Interviewer: The target is a Cupin type-2 domain-containing protein, possibly one domain of it: MSGKEPYASEDEFKKRVIHYPQVPLTELVPGSNSHLVFGERAMVSFLTMSANSYFPPHRHEAEQIMTVIEGYMDEIIEGKLYRVKKGDVIILPSNIEHGGRLREVDCKVIDIFIPPREDYREKYLKTLEKAKKGKN

The starting binder is this nanobody: QVQLQESGGGLVQAGGSLRLSCAASGSLFVNYVMGWYRQAPGKQRELVAAIIGFSYKYYANSVKGRFTISRDNAANTVYLQMNSLKPEDTAVYYCNVNGPESDDGFEDYWGQGTQVTVSS

Here is the predicted structure of the unmutated complex.
């Protein structure tokens, strides 16, 4: 860090900044794994969906804003296929039925959920428990 | 490195209450999980309650409605209010913090434990 700029201390930095690849991967469905990061009123999921996998149609109360950052896929929204690719942002209102069909390449997305999904918090806790048993 | 200091354990009659505290010293990452485990003699250590992120609280089924976890962000301290205690709650209670460390991996910190004994 530059010595003359008002950079945050290491302690201040840790309170606000997380390097998401260090967060243990949580399996959401077979073939889909995510680094889950929880804010106060929203959460972020850094999701990789494997080629040829299928994210079954589902619904949840949280609004979802999905950004494709690598690859492409067919998003299923109310039974219709939407070919989405890097740079596309998909708006999924509360309780809309949606899923995903992966084609011949992996697809990486960033999902924002508002409010945070409680079912994903449960999965995350299970992931942490599993990591503890593996270390101890 | 993070150090955890537990307090509040002791002996109490069934139906009574205890309040456990766990203060964390050192730097904690923003997305940490902090909570309480317990281990009774001859049994495996089990998760009792945890706070994940800002507000989500998890409770084991055996303690729901009787135990409440809370946090004082200014003091970097988590509490476990234990009400309506039963003899089967007798165990050593451990404070735990999980969080990513700066370079690699995911750190797992434990306190020394505090004995809770509930007499019938």
């Amino acid at each position: 860090m530059s010595g003359k700029e008002p950079y945050a201390s290491e302690d201040e930095f840790k309170k606000r900044v997380i390097h998401y690849p260090q967060v243990p991967l949580t399996e959401l469905v077979p073939g889909s794994n995510s680094h889950l990061v929880f804010g106060e009123r929203a959460m972020v999921s850094f999701l990789t969906m494997s080629a040829n996998s299928y994210f079954p149609p589902h619904r949840h109360e949280a609004e979802q804003i999905m950004t494709v950052i690598e690859g492409y896929m067919d998003e299923i929204i109310e039974g219709k296929l939407y070919r989405v690719k890097k740079g596309d942002v998909i708006i999924l209102p509360s309780n809309i039925e949606h899923g995903g069909r992966l084609r011949e390449v992996d697809c990486k997305v960033i999902d924002i959920f508002i409010p945070p999904r409680e079912d994903y918090r449960e999965k995350y806790l299970k992931t942490l428990e599993k990591a503890k048993k593996g270390k101890n | 490195q993070v150090q955890l200091q537990e307090s509040g354990g002791g002996l109490v009659q069934a139906g009574g209450s205890l309040r456990l505290s766990c203060a964390a010293s050192g730097s904690l990452f923003v997305n940490y999980v902090m909570g309480w485990y317990r281990q009774a003699p001859g049994k495996q250590r089990e998760l009792v309650a945890a706070i994940i992120g800002f507000s989500y609280k998890y409770y084991a089924n055996s303690v729901k409605g009787r135990f409440t976890i809370s946090r004082d962000n200014a003091a970097n301290t988590v509490y476990l209010q234990m009400n309506s205690l039963k003899p089967e709650d007798t165990a050593v209670y451990y404070c735990n913090v999980n969080g990513p460390e700066s370079d690699d991996g995911f750190e797992d910190y434990w306190g020394q434990g505090t004995q809770v004994t509930v007499s019938s």

How does it sit, numbering sequentially along each chain?

Designer: All structures and outcomes here are computed, not measured. CDR1 lies against target Lys14, Ile18 and Phe38. CDR2 and the framework follow the target helix carrying Arg121, Leu125 and Lys132, while CDR3 reaches from that helix to target Gln22.

Interviewer: What does Y56R/P100T do?

Designer: Binder Tyr56 in CDR2 rests on target Glu118 and Arg121 and hydrogen-bonds to Glu122; Pro100 in CDR3 grazes target Ile18 and Gln22. The mutant scores below the start, which remains the baseline. No reliable pose emerges to explain why.

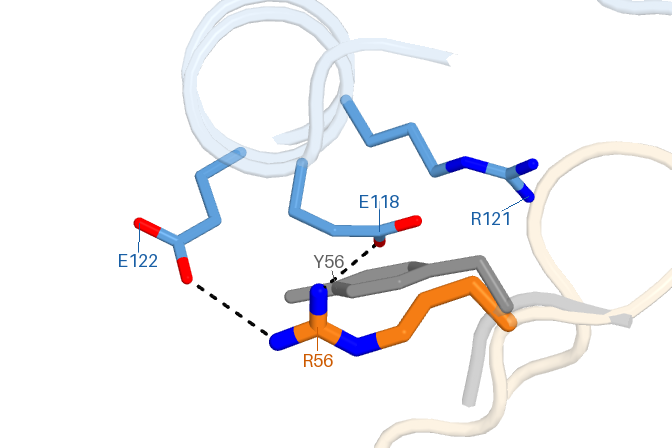
Y56R beside target Glu118, Arg121 and Glu122, with the old side chain gray, the new orange and target residues blue. Dashes in these pictures mark polar contacts in a single prediction; the text goes by what most predictions agree on, which may be fewer bonds.

Interviewer: And N31Q/D103A/D104Y?

Designer: Asn31 in CDR1 hydrogen-bonds to target Phe38's backbone, and both CDR3 aspartates lie by target Gln22. Predicted affinity rises, making this the baseline. Binder Gln31 bonds to target Tyr124 and the backbones of Leu36 and Phe38, while the new CDR3 residues touch little. Glutamine's longer reach may suit that strand, though no change is isolated.

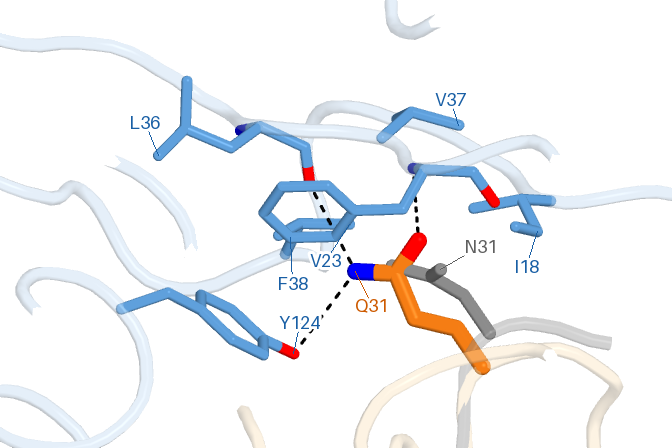
N31Q with target Leu36, Phe38 and Tyr124.

Interviewer: What about I52W?

Designer: Ile52 in CDR2 sits against target Tyr124 and Leu125, its backbone bonding to Arg121. The predicted loss is large. The mutant cannot be placed reliably, but tryptophan is plausibly too bulky against this helix.

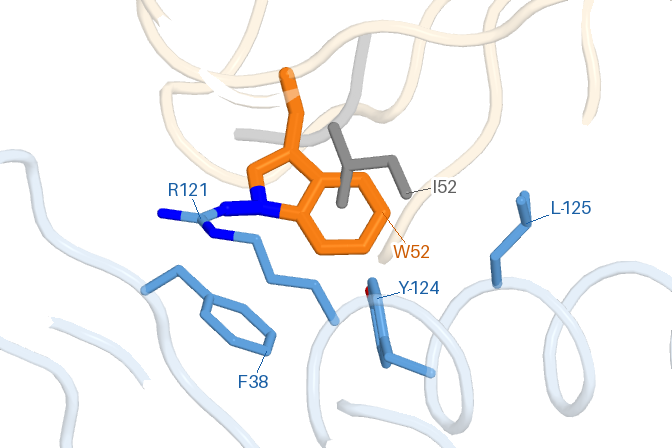
I52W with target Arg121, Tyr124 and Leu125.

Interviewer: How does F54R/A103P fare?

Designer: Phe54 in CDR2 covers target Gly39 and Glu40; binder Ala103 brushes target Gln22. Predicted binding is essentially unchanged, so the baseline stays. Binder Arg54 forms a salt bridge with target Glu40, perhaps offsetting lost aromatic packing, and the proline makes only glancing contact.

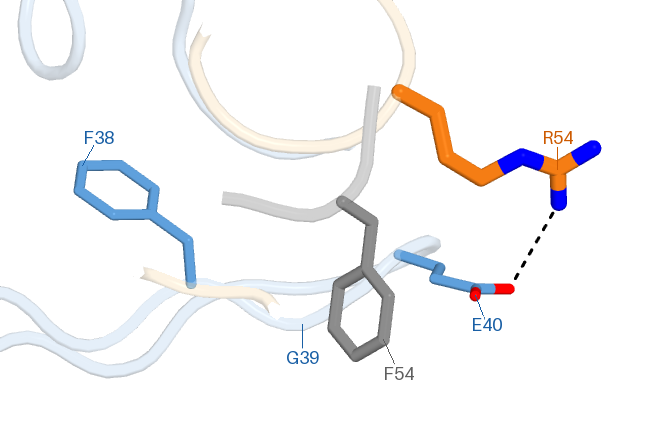
F54R with target Gly39 and Glu40.

Interviewer: And F29N/F54R/Y56S?

Designer: These binder aromatics meet the target at Lys14, at Gly39 and Glu40, and at Glu118 and Arg121, respectively. The mutant is a poorer predicted binder. Its pose is uncertain, so blaming the combined loss of rings is only a guess.

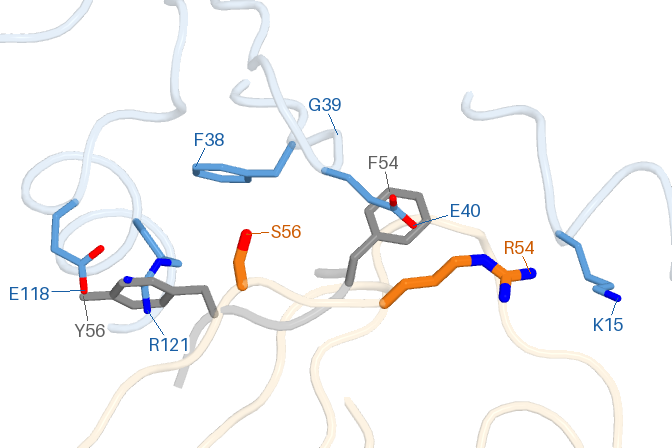
Y56S and F54R with target Glu40, Glu118 and Arg121.

Interviewer: What happens with G105S?

Designer: Gly105 in CDR3 hardly reaches target Gln22. This mutant is predicted to bind more tightly and becomes the baseline. The serine has no lasting target contact to explain that; being less flexible than glycine, it may steady the loop.

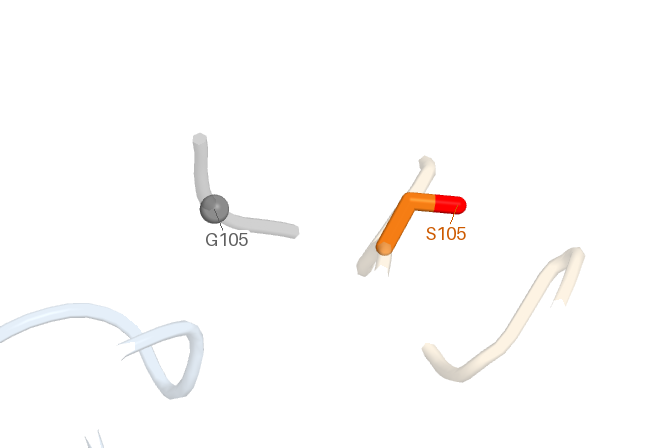
G105S, with the old binder overlaid on the new pose and no target residue close enough to draw.

Interviewer: And F29Y/N98D?

Designer: Phe29 in CDR1 leans on target Lys14 and Lys15, and Asn98 in CDR3 on target Leu128. Predicted affinity falls. The tyrosine keeps only Lys14. Binder Asp98 gains a salt bridge to target Lys132 while binder Asp108 loses its own, so the added charge may merely swap that lysine's partner.

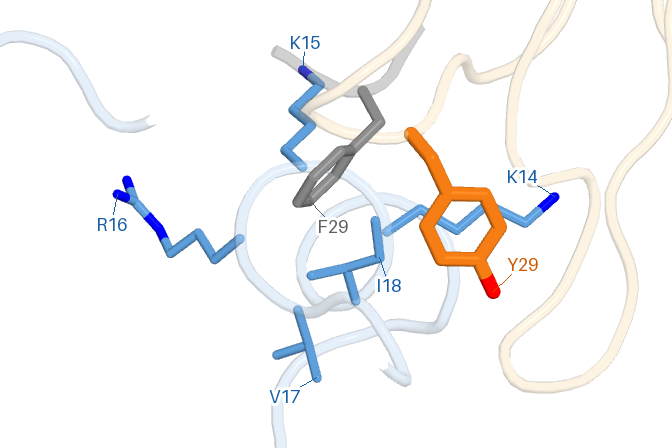
F29Y with target Lys14 and Lys15.

Interviewer: What about Y56S/F106V?

Designer: Binder Tyr56 touches target Glu118 and Arg121; Phe106 in CDR3 lies along target Gln22 to Pro24. The mutant scores below the baseline. The pose shifts, with the serine hydrogen-bonding to target Arg121 and the valine meeting target Ala131 and Lys132. Some CDR1 and framework packing disappears, which may outweigh the new contacts.

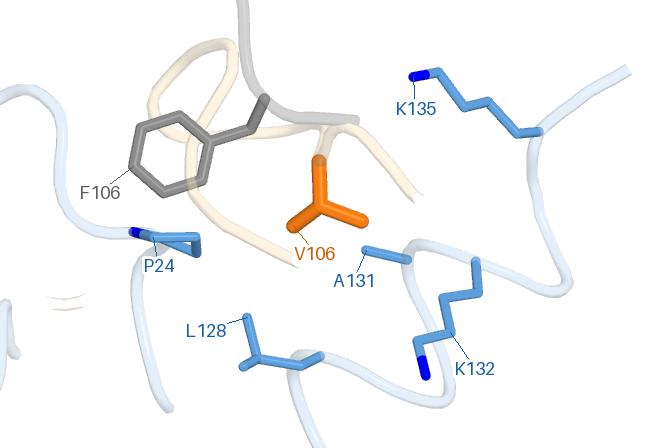
F106V with target Pro24, Ala131 and Lys132, the old binder overlaid on the new pose.

Interviewer: And N98T/F106V?

Designer: Binder Asn98 touches target Leu128, and binder Phe106 the target loop around Val23. This is a predicted gain, and both changes carry forward. The threonine keeps Leu128 and hydrogen-bonds to target Lys132, while the valine contacts target Leu128 and Ala131. Compact branched side chains seem to fit this helix, though neither earns the credit alone.

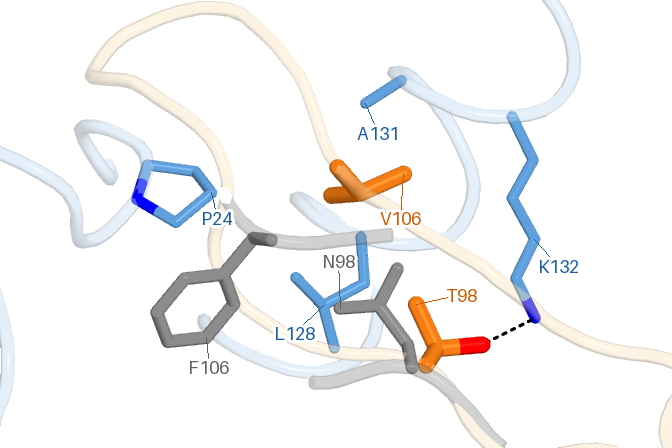
F106V and N98T with target Leu128, Ala131 and Lys132, the old binder overlaid on the new pose.

Interviewer: How about V30A/E101A/E107D?

Designer: Val30 in CDR1 contacts target Lys15 and Ile18 and pairs backbones with Lys14. In CDR3, Glu101 skims target Gln22 and Glu107 has no steady partner. The mutant is predicted to bind more weakly. Binder Ala30 keeps the backbone bond but loses target Lys15, and the other replacements touch little. Reduced CDR1 packing is one possible cause.

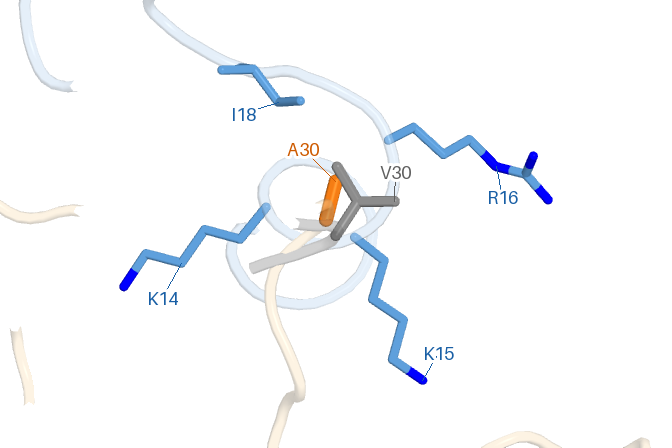
V30A with target Lys14, Lys15 and Ile18.

Interviewer: And Y56S/K57T/E101A?

Designer: Binder Tyr56 now spans target Glu118, Arg121 and Glu122, while binder Lys57 and Glu101 make little or no contact. Predicted affinity falls. The serine hydrogen-bonds to target Arg121, the threonine brushes it, and the alanine stays peripheral. These contacts don't single out a cause.

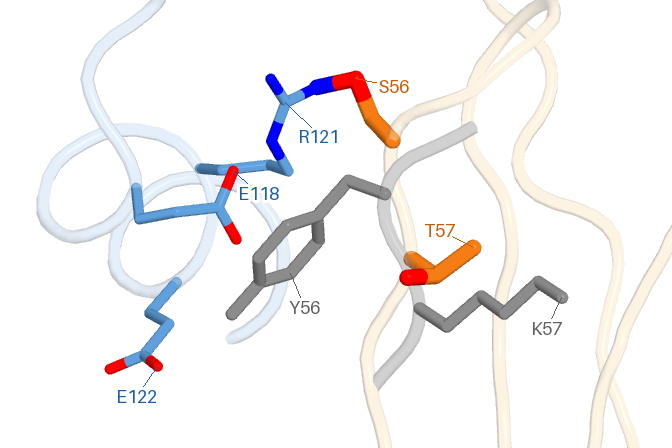
Y56S and K57T with target Glu118, Arg121 and Glu122.

Interviewer: What does S102A do?

Designer: Ser102 in CDR3 shares a backbone hydrogen bond with target Gln22. The mutant scores far below the baseline. That bond disappears, and binder Val106 leaves target Leu128. Alanine has the same backbone atoms, so the serine hydroxyl may act indirectly by shaping the loop.

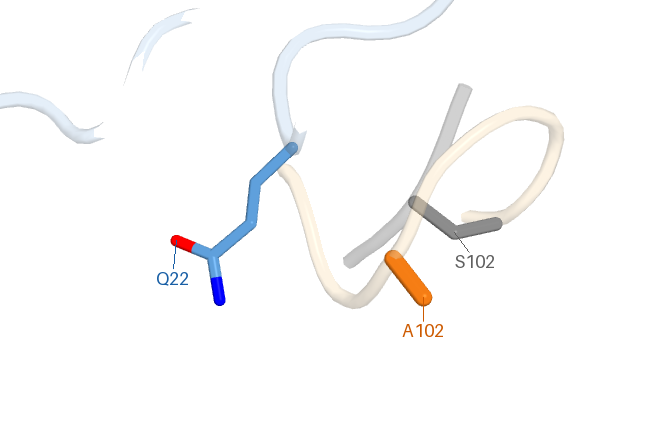
S102A with target Gln22.

Interviewer: And Y56K/P100H/D108I?

Designer: Binder Tyr56 hydrogen-bonds to target Glu122, the proline rests on target Val23 and Pro24, and the aspartate on target Lys132. This is a much poorer predicted binder. The new lysine forms a salt bridge with target Glu118, the histidine meets target Gln22 and Val23, and the isoleucine stays on Lys132. Losing proline's rigidity, or an acid near target lysines, could be responsible.

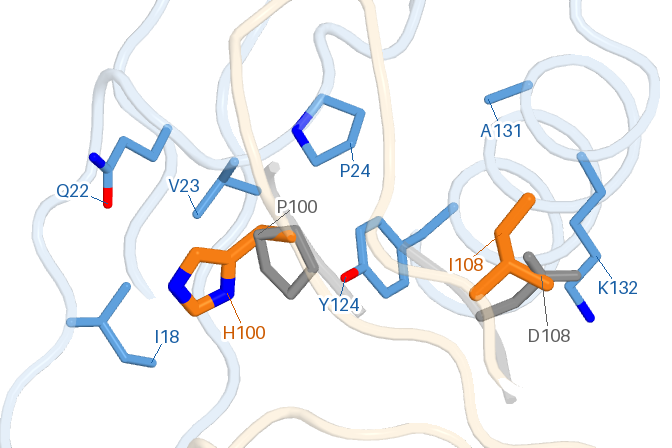
P100H and D108I with target Gln22, Val23 and Lys132.

Interviewer: What about T98W/S102T?

Designer: Binder Thr98 hydrogen-bonds to target Lys132, and binder Ser102 to target Gln22. Predicted affinity falls sharply. Both bonds vanish, although the tryptophan reaches target Leu125. Its bulk may crowd neighbours off the helix, or replacing the serine may again disturb the loop.

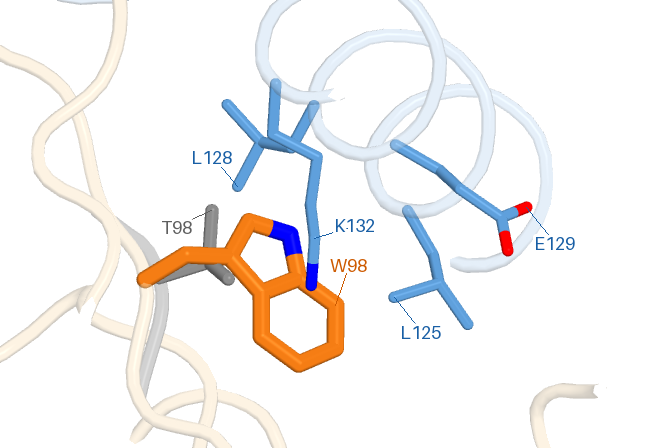
T98W with target Leu125, Leu128 and Lys132.

Interviewer: And Y56S/E101A?

Designer: Binder Tyr56 still spans target Glu118, Arg121 and Glu122, and binder Glu101 skims target Gln22. The mutant scores above the baseline and replaces it. The serine hydrogen-bonds to target Arg121, the alanine touches little, and CDR1 contacts rearrange, so the source of the gain is unclear. The same pair lost ground alongside K57T, which implicates that change in the earlier predicted loss.

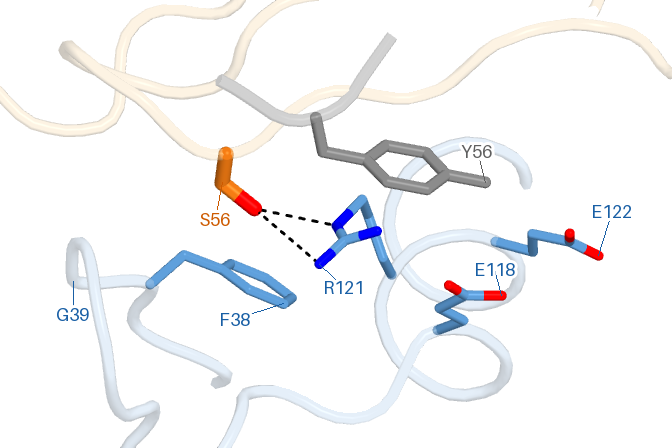
Y56S with target Glu118, Arg121 and Glu122.

Interviewer: Which design comes out best overall?

Designer: The one carrying N31Q/Y56S/N98T/E101A/D103A/D104Y/G105S/F106V. It has a confidently modelled interface and is a far better predicted binder than the start: QVQLQESGGGLVQAGGSLRLSCAASGSLFVQYVMGWYRQAPGKQRELVAAIIGFSSKYYANSVKGRFTISRDNAANTVYLQMNSLKPEDTAVYYCNVTGPASAYSVEDYWGQGTQVTVSS

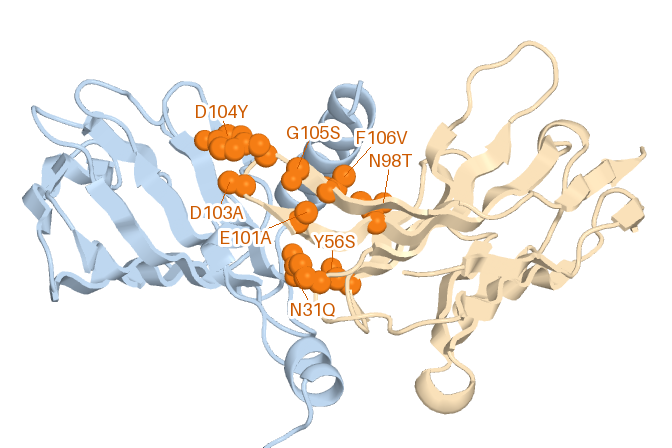
The final complex, with the target pale blue, the binder pale orange and side chains differing from the start as orange spheres.

Interviewer: What does this target want from a binder?

Designer: Along the target helix from Arg121 to Lys135, the predictions favor compact packing from binder Ile52, Thr98 and Val106, edged by polar partners. Binder Tyr37, Asn96 and Thr98 hydrogen-bond to target Lys132, binder Asp108 pairs with target Lys135, and binder Ser56 bonds to target Arg121. Serine at 56 and valine at 106 depend on context, since both also appear in predicted losses.

In CDR1, they favor hydrophobic Phe29 and Val30 around target Lys14 and Lys15, with binder Gln31 reaching the target strand's backbone. In CDR3, they favor keeping Ser102, and probably Pro100, against the target loop from Gln22 to Pro24.

They argue against tryptophan at binder position 52, threonine at 57 and alanine at 102. Less certainly, because other changes came along, they disfavor bulk or negative charge at 98, trimming binder Val30, and removing the acid at 108.